The site on this META domain-containing protein from Aestuariicella posed a mixed chemical problem. Its loops presented prolines, a tryptophan and lysines, beside strands bearing histidines and glutamines, so a binder had to cover nonpolar surface while finding partners for the polar groups nearby. The binder was a nanobody, numbered here sequentially along its chain. All structures were models, and whether binding rose or fell was a computed prediction that no experiment checked.

Target sequence: MARQIIPTTCLLALVLGGGCTMKDDAQSAQTLSGVWHVDYIEGRGVIDNSPAHYQFHADNQLSGHATCNQFSGAYSVEQGEITIGELATTRKMCPPALMEQEQRLLEALKRVKRWKTDNGLMYLFDANGAELFRGGPWNK

Starting nanobody: QVQLQESGGGLVQAGGSLRLSCAASGSNLYILTAGWYRQAPGKQREFVAISMDEITYYAGSVKGRFTISRDNAKNTVYLQMNSLEPEDTAVYYCNVEDIFNDYWGQGTQVTVSA

A model of the two together, with the target as the first chain:
């Protein structure tokens, strides 16, 4: 009786070929997940009751609220580094204080390259390690 | 899925008052921001009022005359318009946002006669 032979070498090749890159990307995506309030932009606190928030979706889409308008765009993660593509926004007008914060948020967002979570807070950084955003999870 | 229904518009004499209502349908809607915009014929849509929870902002032309408020239990946004002037004549649009989406009403006409 001939038994079906499954070559053991395929299992070893799969382990060697996938381990480093796929594991790192999966851990990175898990730590980015969720909706994050924007509490600080470049060390400056946001306006009272600011609605600003963002979400990096698993399908490589970024969406959020920039204070007055909503935004969306594509992103990618390679070797722990975020690259954010061009952002589309809605086009309503708000009072100057909201529009000024929105501009600061959108300009800083274009420069995001790295992130970390620490004590339940999300931190986003530029390529040089300068803090661009800090905020807690959106609880509601 | 979420729809906004404005009401309370109409014709009123200068110096009069109107109260606009904007009812949002949706059992799971949490209003993040709410606002009112208006558009007169041949003009761009302009900001009137916004509510971000307890904090409110108004256009300079309506400050002191108009009041935005909301009843989160009823998912309803209001605009109380006092001391109306002919220059307030426009279609008024309700805007409501939740965490993910931006919703607009169909508009309600306000006409202020001299």
């Amino acid at each position: 009786m001939a038994r079906q032979i499954i070559p053991t070498t395929c299992l070893l090749a799969l382990v060697l070929g996938g381990g480093c890159t796929m594991k790192d990307d999966a851990q990175s995506a898990q730590t980015l997940s969720g909706v994050w309030h924007v509490d600080y932009i470049e060390g400056r606190g946001v306006i009272d009751n600011s609605p600003a928030h963002y979400q990096f979706h698993a399908d490589n889409q970024l969406s959020g609220h920039a204070t007055c308008n909503q935004f969306s765009g594509a992103y990618s993660v390679e070797q722990g580094e975020i690259t954010i593509g061009e952002l589309a926004t809605t086009r309503k007008m708000c009072p100057p204080a909201l529009m000024e914060q929105e501009q600061r948020l959108l300009e800083a967002l274009k420069r995001v390259k790295r992130w970390k979570t620490d004590n339940g807070l999300m931190y986003l950084f530029d390529a040089n390690g300068a803090e661009l955003f800090r905020g807690g999870p959106w609880n509601k | 899925q979420v729809q906004l229904q404005e009401s309370g518009g109409g014709l009123v004499q200068a110096g009069g008052s109107l109260r606009l209502s904007c009812a949002a349908s949706g059992s799971n809607l949490y209003i993040l921001t709410a606002g009112w915009y208006r558009q007169a014929p041949g003009k761009q849509r302009e900001f009137v009022a916004i509510s971000m929870d307890e904090i409110t902002y108004y256009a300079g032309s309506v400050k002191g005359r108009f009041t935005i408020s909301r009843d989160n239990a009823k998912n309803t946004v209001y605009l109380q318009m006092n001391s109306l002037e002919p220059e307030d004549t426009a279609v008024y649009y309700c805007n409501v946002e939740d965490i993910f989406n931006d919703y607009w009403g169909q508009g309600t006409q306000v006409t202020v006669s001299a």

The first mutant carried Tyr30Glu in CDR1, where the tyrosine had no consistent contact with the target. It was predicted to boost binding and became the current lead. Glu30 just reached the target's Lys140, and the binder's Ile50 now rested against target Cys94. Attraction between carboxylate and lysine may have helped, although the contact was faint.

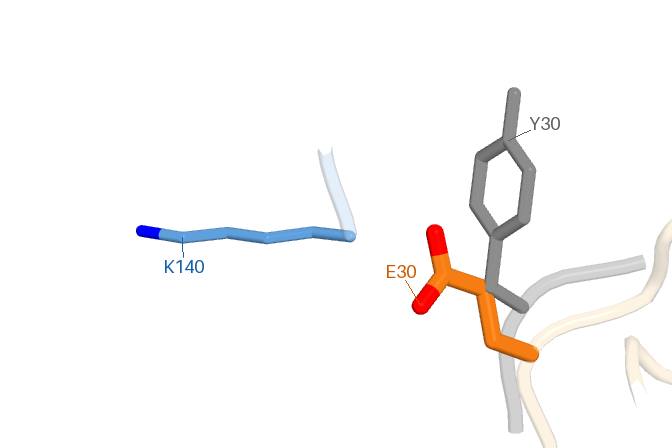
Tyr30Glu near target Lys140, with the old side chain gray, the new one orange and target residues blue. Each close-up shows one of several predicted models, with close polar atoms joined by dashes; the text goes by what most predictions agree on, which may be fewer bonds.

Ile50Val shortened the CDR2 side chain that lay against the target's Cys94. Predicted affinity fell, and the isoleucine stayed. Valine lost that contact and only grazed target Leu98, suggesting that it was a little short for this nonpolar patch.

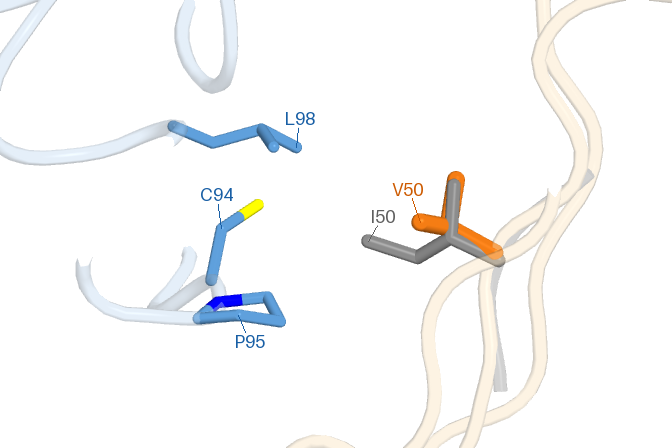
Ile50Val with target Cys94, Pro95 and Leu98.

The next mutant paired Leu32Tyr with Asp102Met. Leu32 in CDR1 had covered the target's Pro51 and Trp138, while Asp102 in CDR3 had formed a salt bridge with its Lys92. The pair scored below the current lead. Tyr32 kept Pro51 and hydrogen-bonded to the backbone of target Asn49, but left Trp138, and the binder's Thr33 lost Pro51. Met102 lay along target Gln70, Thr90 and Lys92 with no charge to offer. Either the lost ring contacts or the lost salt bridge could have been responsible.

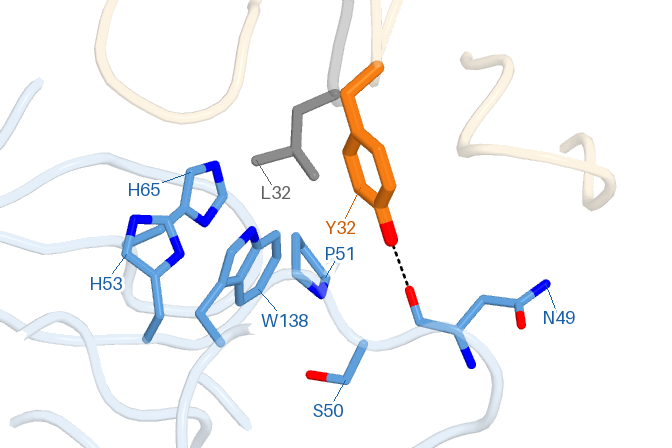
Leu32Tyr with target Asn49, Pro51 and Trp138.

Glu97Val and Asp102Gln removed two CDR3 carboxylates, both salt-bridged to the target's Lys92. Glu97 had also hydrogen-bonded to target His65 and Gln70. This mutant was predicted to bind far worse, and no reliable complex emerged. Leaving a partly covered lysine without either counter-charge was a plausible cause, though the two substitutions could not be separated.

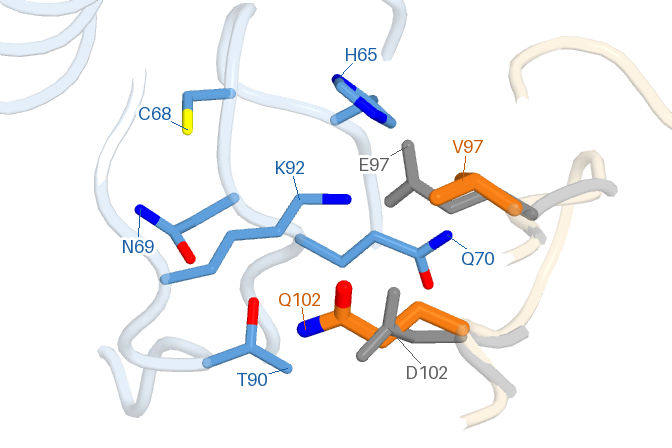
Glu97Val and Asp102Gln, laid onto the earlier design's pose, with target His65, Gln70 and Lys92.

Tyr57Asp replaced a CDR2 ring that sat against the target's Pro95 and Leu98. Predicted affinity dropped sharply, and the nanobody could not be placed with confidence. A small, charged side chain was presumably a poor cover for two nonpolar residues.

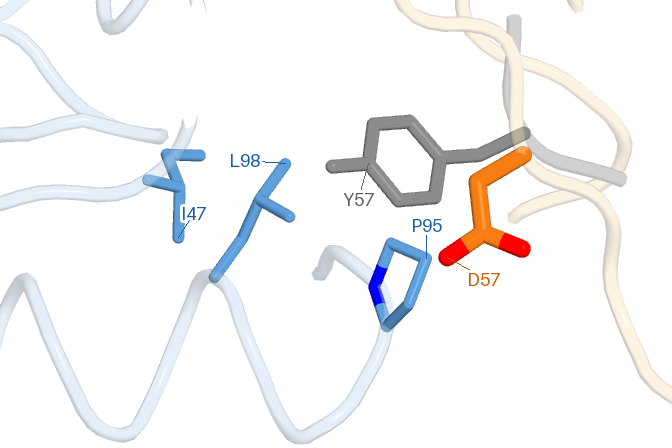
Tyr57Asp with target Ile47, Pro95 and Leu98.

Tyr57Arg put a long, positive side chain in place of the same ring over target Pro95 and Leu98. It ranked far lower, again without a dependable binding mode, so Tyr57 remained. Since both charges fared badly, the patch probably favored the broad, uncharged face of the ring.

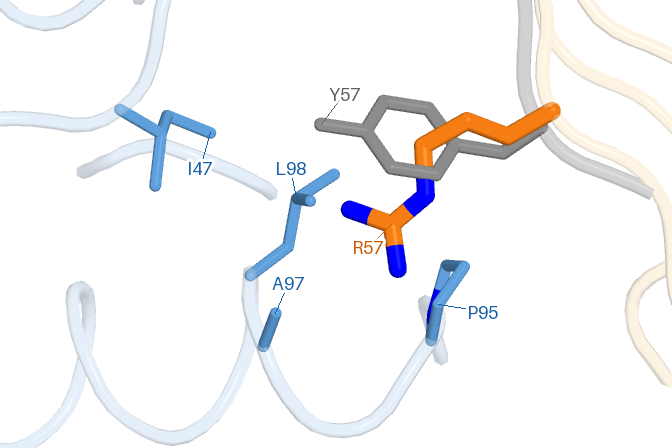
Tyr57Arg, laid onto the earlier design's pose, with target Pro95, Ala97 and Leu98.

Thr33Met and Asp102Glu came together, at a CDR1 threonine touching the target's Pro51 and the aspartate paired with its Lys92. The mutant was predicted to bind better, and both substitutions joined Glu30 in the current lead. Glu102 preserved the salt bridge, while Met33 lightly brushed target Pro51, His65, Thr67, Cys68, Cys94 and Leu98. The flexible methionine may have filled a hollow among them, or the longer acid may have met the lysine more comfortably. Neither was tested alone.

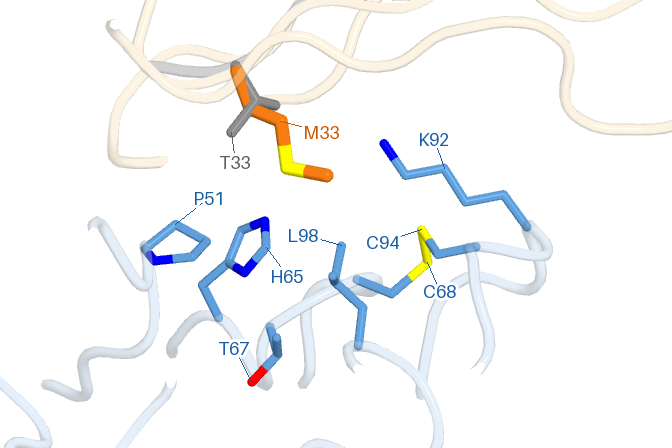
Thr33Met with target Pro51, His65, Thr67, Cys68, Cys94 and Leu98.

Asn28Ile and Leu32Ile changed two CDR1 residues, the first with no lasting target contact and the second lying on the target's Pro51 and Trp138. Predicted binding was essentially unchanged, and neither was adopted. Ile28 also stayed clear of the target, while Ile32 held Trp138 but not Pro51.

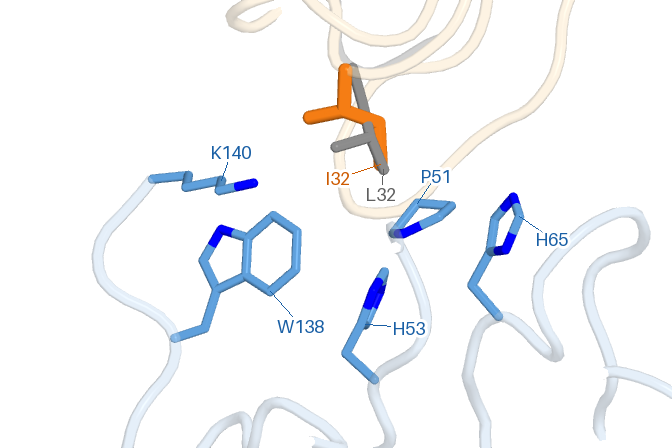
Leu32Ile with target Pro51 and Trp138.

Ile99Tyr and Phe100Leu altered the CDR3 tip. Ile99 had rested on the target's His53 and Trp138, with a backbone hydrogen bond to His53, and Phe100 had covered target Val35. The combination was predicted to diminish binding. Tyr99 touched Val35, His53 and Trp138 and hydrogen-bonded to target Gln55, but the backbone bond was gone. Leu100 left Val35 and merely skimmed target Gln70. The new contacts apparently did not repay those given up.

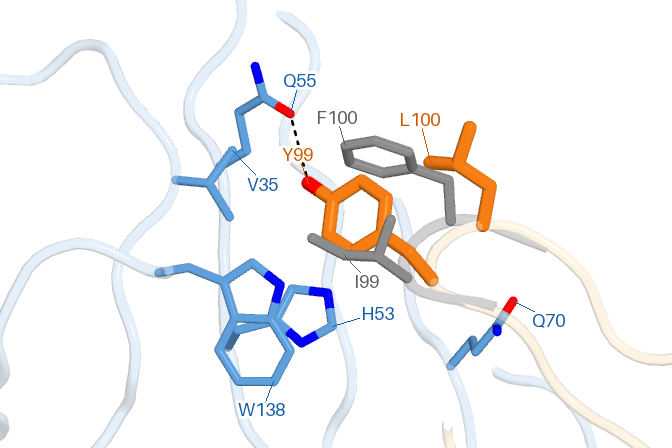
Ile99Tyr and Phe100Leu with target Val35, His53, Gln55, Gln70 and Trp138.

Glu54Asp shortened a CDR2 acid that only just met the target's Asn49. It scored level with the current lead and was not kept. Asp54 gained a hydrogen bond to Asn49, but such a bond may be worth little where water can serve equally well.

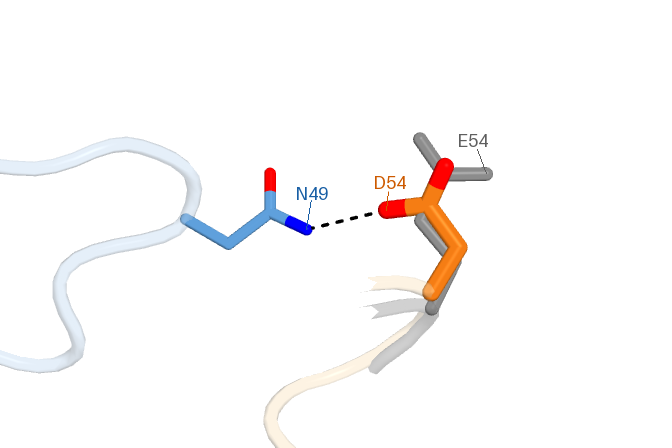
Glu54Asp with target Asn49.

Met33Tyr and Met52Trp exchanged two methionines for aromatics. Met33 had made its scattered light contacts, and Met52 in CDR2 had lain against the target's Pro51 and Leu98. Predicted affinity fell steeply. Tyr33 pressed on target His65 and Lys92, while Trp52 kept the methionine's partners and added target Ile47 and a hydrogen bond to the Asn49 backbone. CDR3 picked up contacts with target Gln70 and Val35, but the binder's Leu32 lost Pro51 and its Phe100 lost Val35. This reshuffling suggested that one or both rings were too bulky.

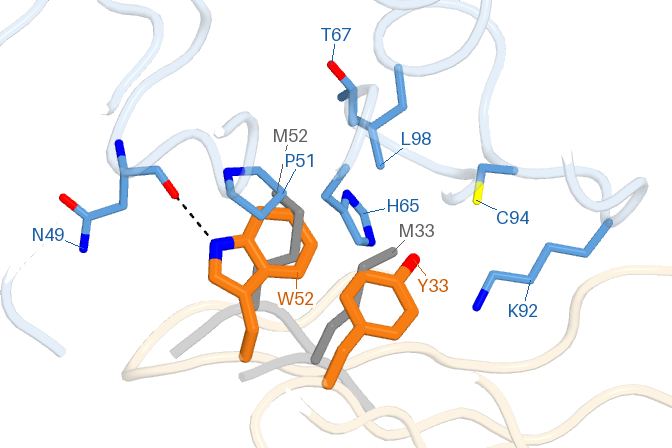
Met52Trp and Met33Tyr with target Asn49, Pro51, His65, Lys92 and Leu98.

Leu32Ile was then tried alone, at the leucine spanning the target's Pro51 and Trp138. The mutant ranked about even with the current lead, which kept leucine. Ile32 again touched only Trp138, and the binder's Glu54 gained a hydrogen bond to target Asn49. The Pro51 contact from this position therefore seemed dispensable.

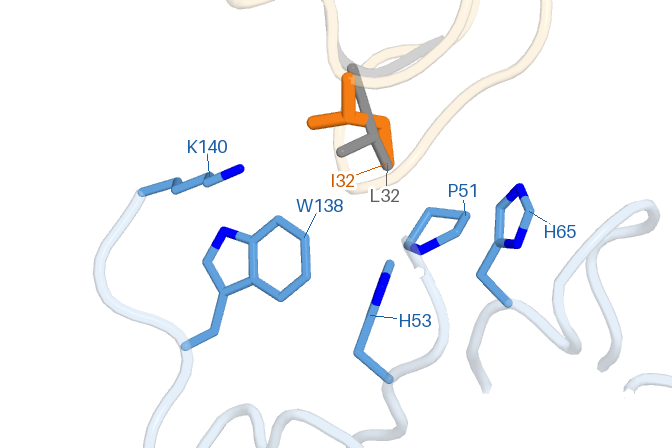
Leu32Ile with target Pro51, His53 and Trp138.

Ile99Phe placed a ring where isoleucine met the target's His53 and Trp138. It was predicted to bind worse and was dropped. Phe99 retained both contacts and the backbone hydrogen bond, and also reached target Val35, which the binder's Phe100 lost. As with tyrosine, an aromatic at 99 seemed to take over its neighbor's place rather than add useful coverage.

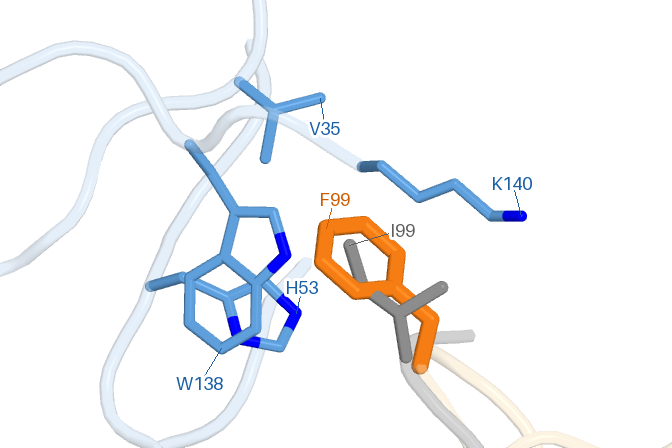
Ile99Phe with target Val35, His53 and Trp138.

Leu32Tyr returned alongside Ile50Tyr, replacing the leucine on target Pro51 and Trp138 and the isoleucine on target Cys94. This mutant scored far below the current lead. Tyr32 kept both partners, Tyr50 spread over Cys94, Pro95 and Leu98, and the binder's Met33 settled against target Pro51 and His65. However, the binder's Asn101 lost its backbone hydrogen bond to target Gln70. The added bulk may have shifted the nanobody, though neither tyrosine could be singled out.

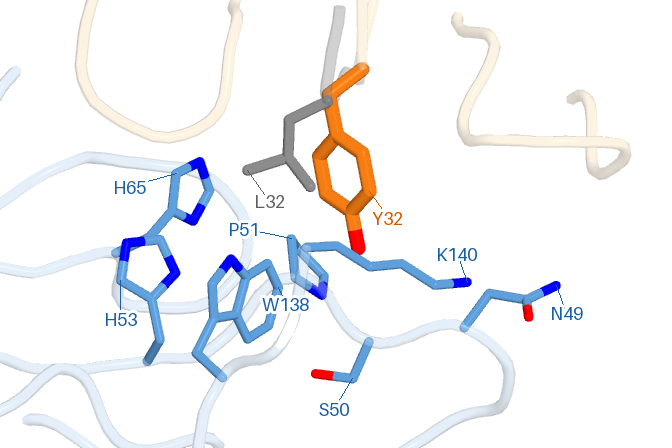
Leu32Tyr with target Asn49, Pro51, His53 and Trp138.

Ile50Val, at the residue touching target Cys94, was repeated now that Met33 and Glu102 were present. This time predicted affinity held steady, and isoleucine was retained. Valine once more made only a glancing contact with target Leu98. Met33, which reached the same patch, might have compensated, but the contacts did not clearly explain the difference.

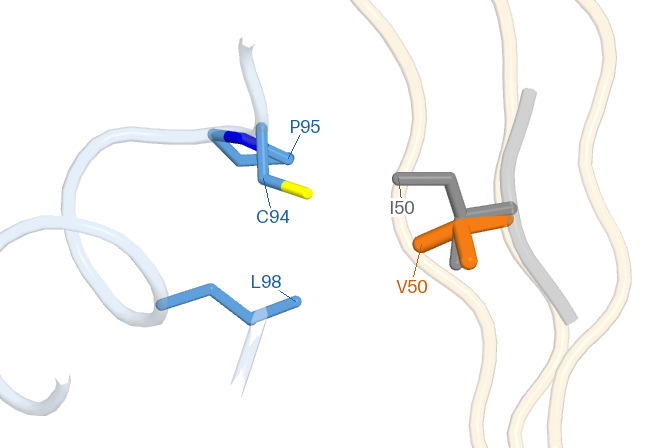
Ile50Val with target Cys94, Pro95 and Leu98.

Leu32Pro put a backbone-constraining residue in place of the leucine on target Pro51 and Trp138. It was predicted to diminish binding greatly. Pro32 kept only Trp138 and the binder's Glu54 bonded to target Asn49, just as with the tolerated isoleucine, but the binder's Glu97 also lost its hydrogen bond to target Gln70. Proline may have distorted CDR1 and disturbed the adjacent CDR3.

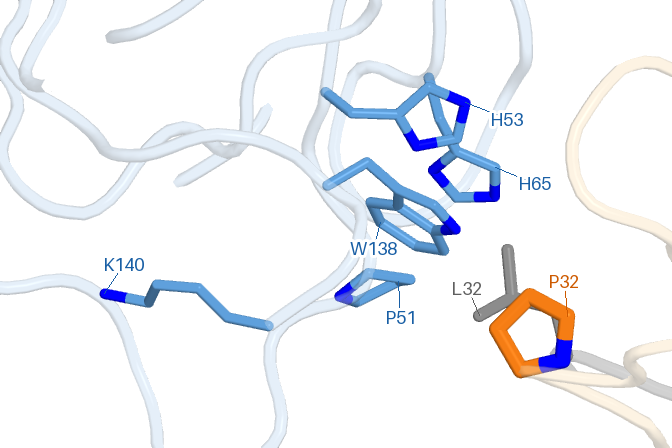
Leu32Pro with target Pro51, His65 and Trp138.

Met33Asp was combined with Asp53Thr. The methionine had sat loosely among mostly nonpolar target residues, and Asp53 in CDR2 had formed a salt bridge with the target's Lys140. The mutant ranked far lower and gave no trustworthy model of the complex. Burying a carboxylate at 33, losing the salt bridge, or both could have accounted for this.

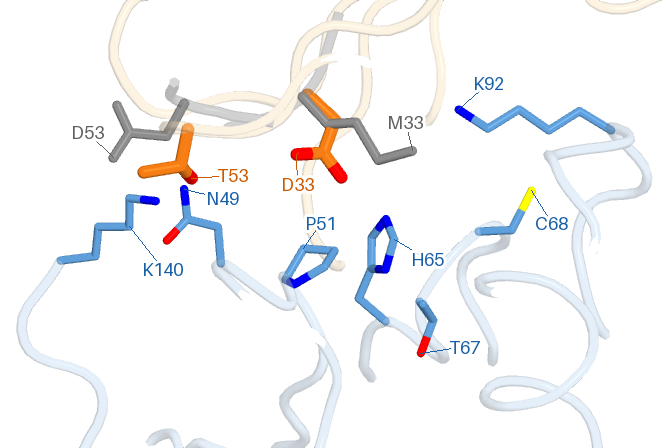
Met33Asp and Asp53Thr, laid onto the earlier design's pose, with target Pro51, His65 and Lys140.

Ile50Trp greatly enlarged the side chain against the target's Cys94. Predicted binding was much weaker. Trp50 left Cys94 for target Pro51 and Leu98, the binder's Met33 moved against Pro51 and His65, and its Leu32 lost Pro51. Met33 had shifted similarly in the Tyr50 mutant, suggesting too little room for an aromatic here.

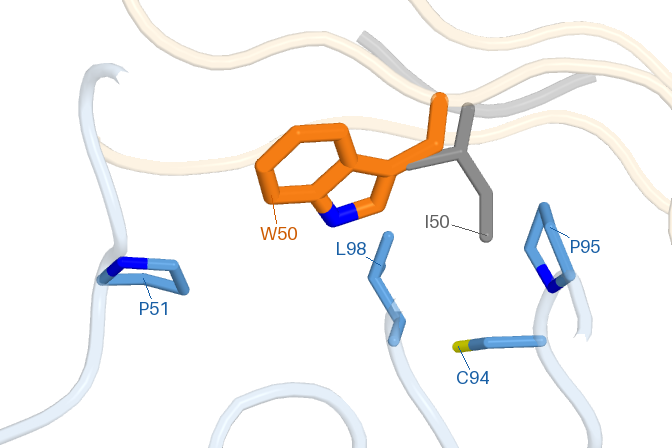
Ile50Trp with target Pro51, Cys94, Pro95 and Leu98.

The best design overall thus carried Tyr30Glu, Thr33Met and Asp102Glu. It was predicted to bind far better than the starting nanobody, with a confidently modelled interface.

Final nanobody: QVQLQESGGGLVQAGGSLRLSCAASGSNLEILMAGWYRQAPGKQREFVAISMDEITYYAGSVKGRFTISRDNAKNTVYLQMNSLEPEDTAVYYCNVEDIFNEYWGQGTQVTVSA

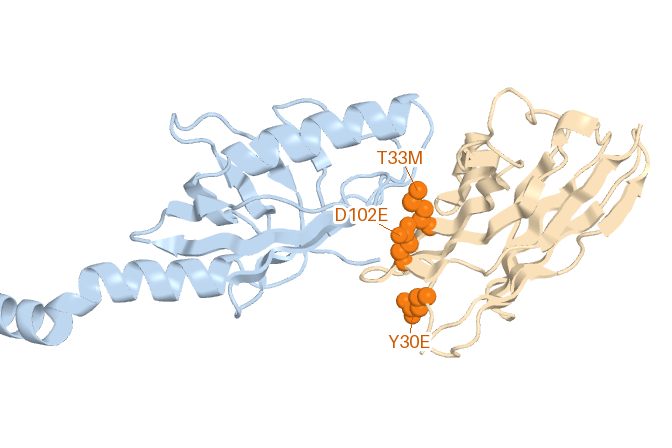
The whole final complex, with the target pale blue, the binder pale orange and side chains that differ from the start as orange spheres.

The predictions favored acids facing the target's lysines: binder Glu97 and Glu102 at Lys92, and Asp53 and Glu30 near Lys140, although only Glu30 was tested alone. Glu97 also bonded to target His65 and Gln70, and the backbones of binder residues 99 and 101 bonded to His53 and Gln70. The binder's Tyr37, Asn95 and Trp104 around Lys92, and its Phe47 on Pro95, were never varied.

On the nonpolar surface, the models preferred Tyr57 over target Pro95 and Leu98, and Phe100 on Val35. The other binder positions suited non-aromatic, hydrophobic side chains: leucine or isoleucine at 32, methionine at 33 and 52, isoleucine at 99, and isoleucine at 50, where valine was tolerated only in the later background. The predictions argued against charge at 57, proline at 32, aromatics at 50 or 99 and, on the evidence of paired substitutions, removing the acids facing the lysines or adding rings at 32, 33 or 52. Larger side chains often made more contacts here, yet ranked lower when they displaced their neighbors.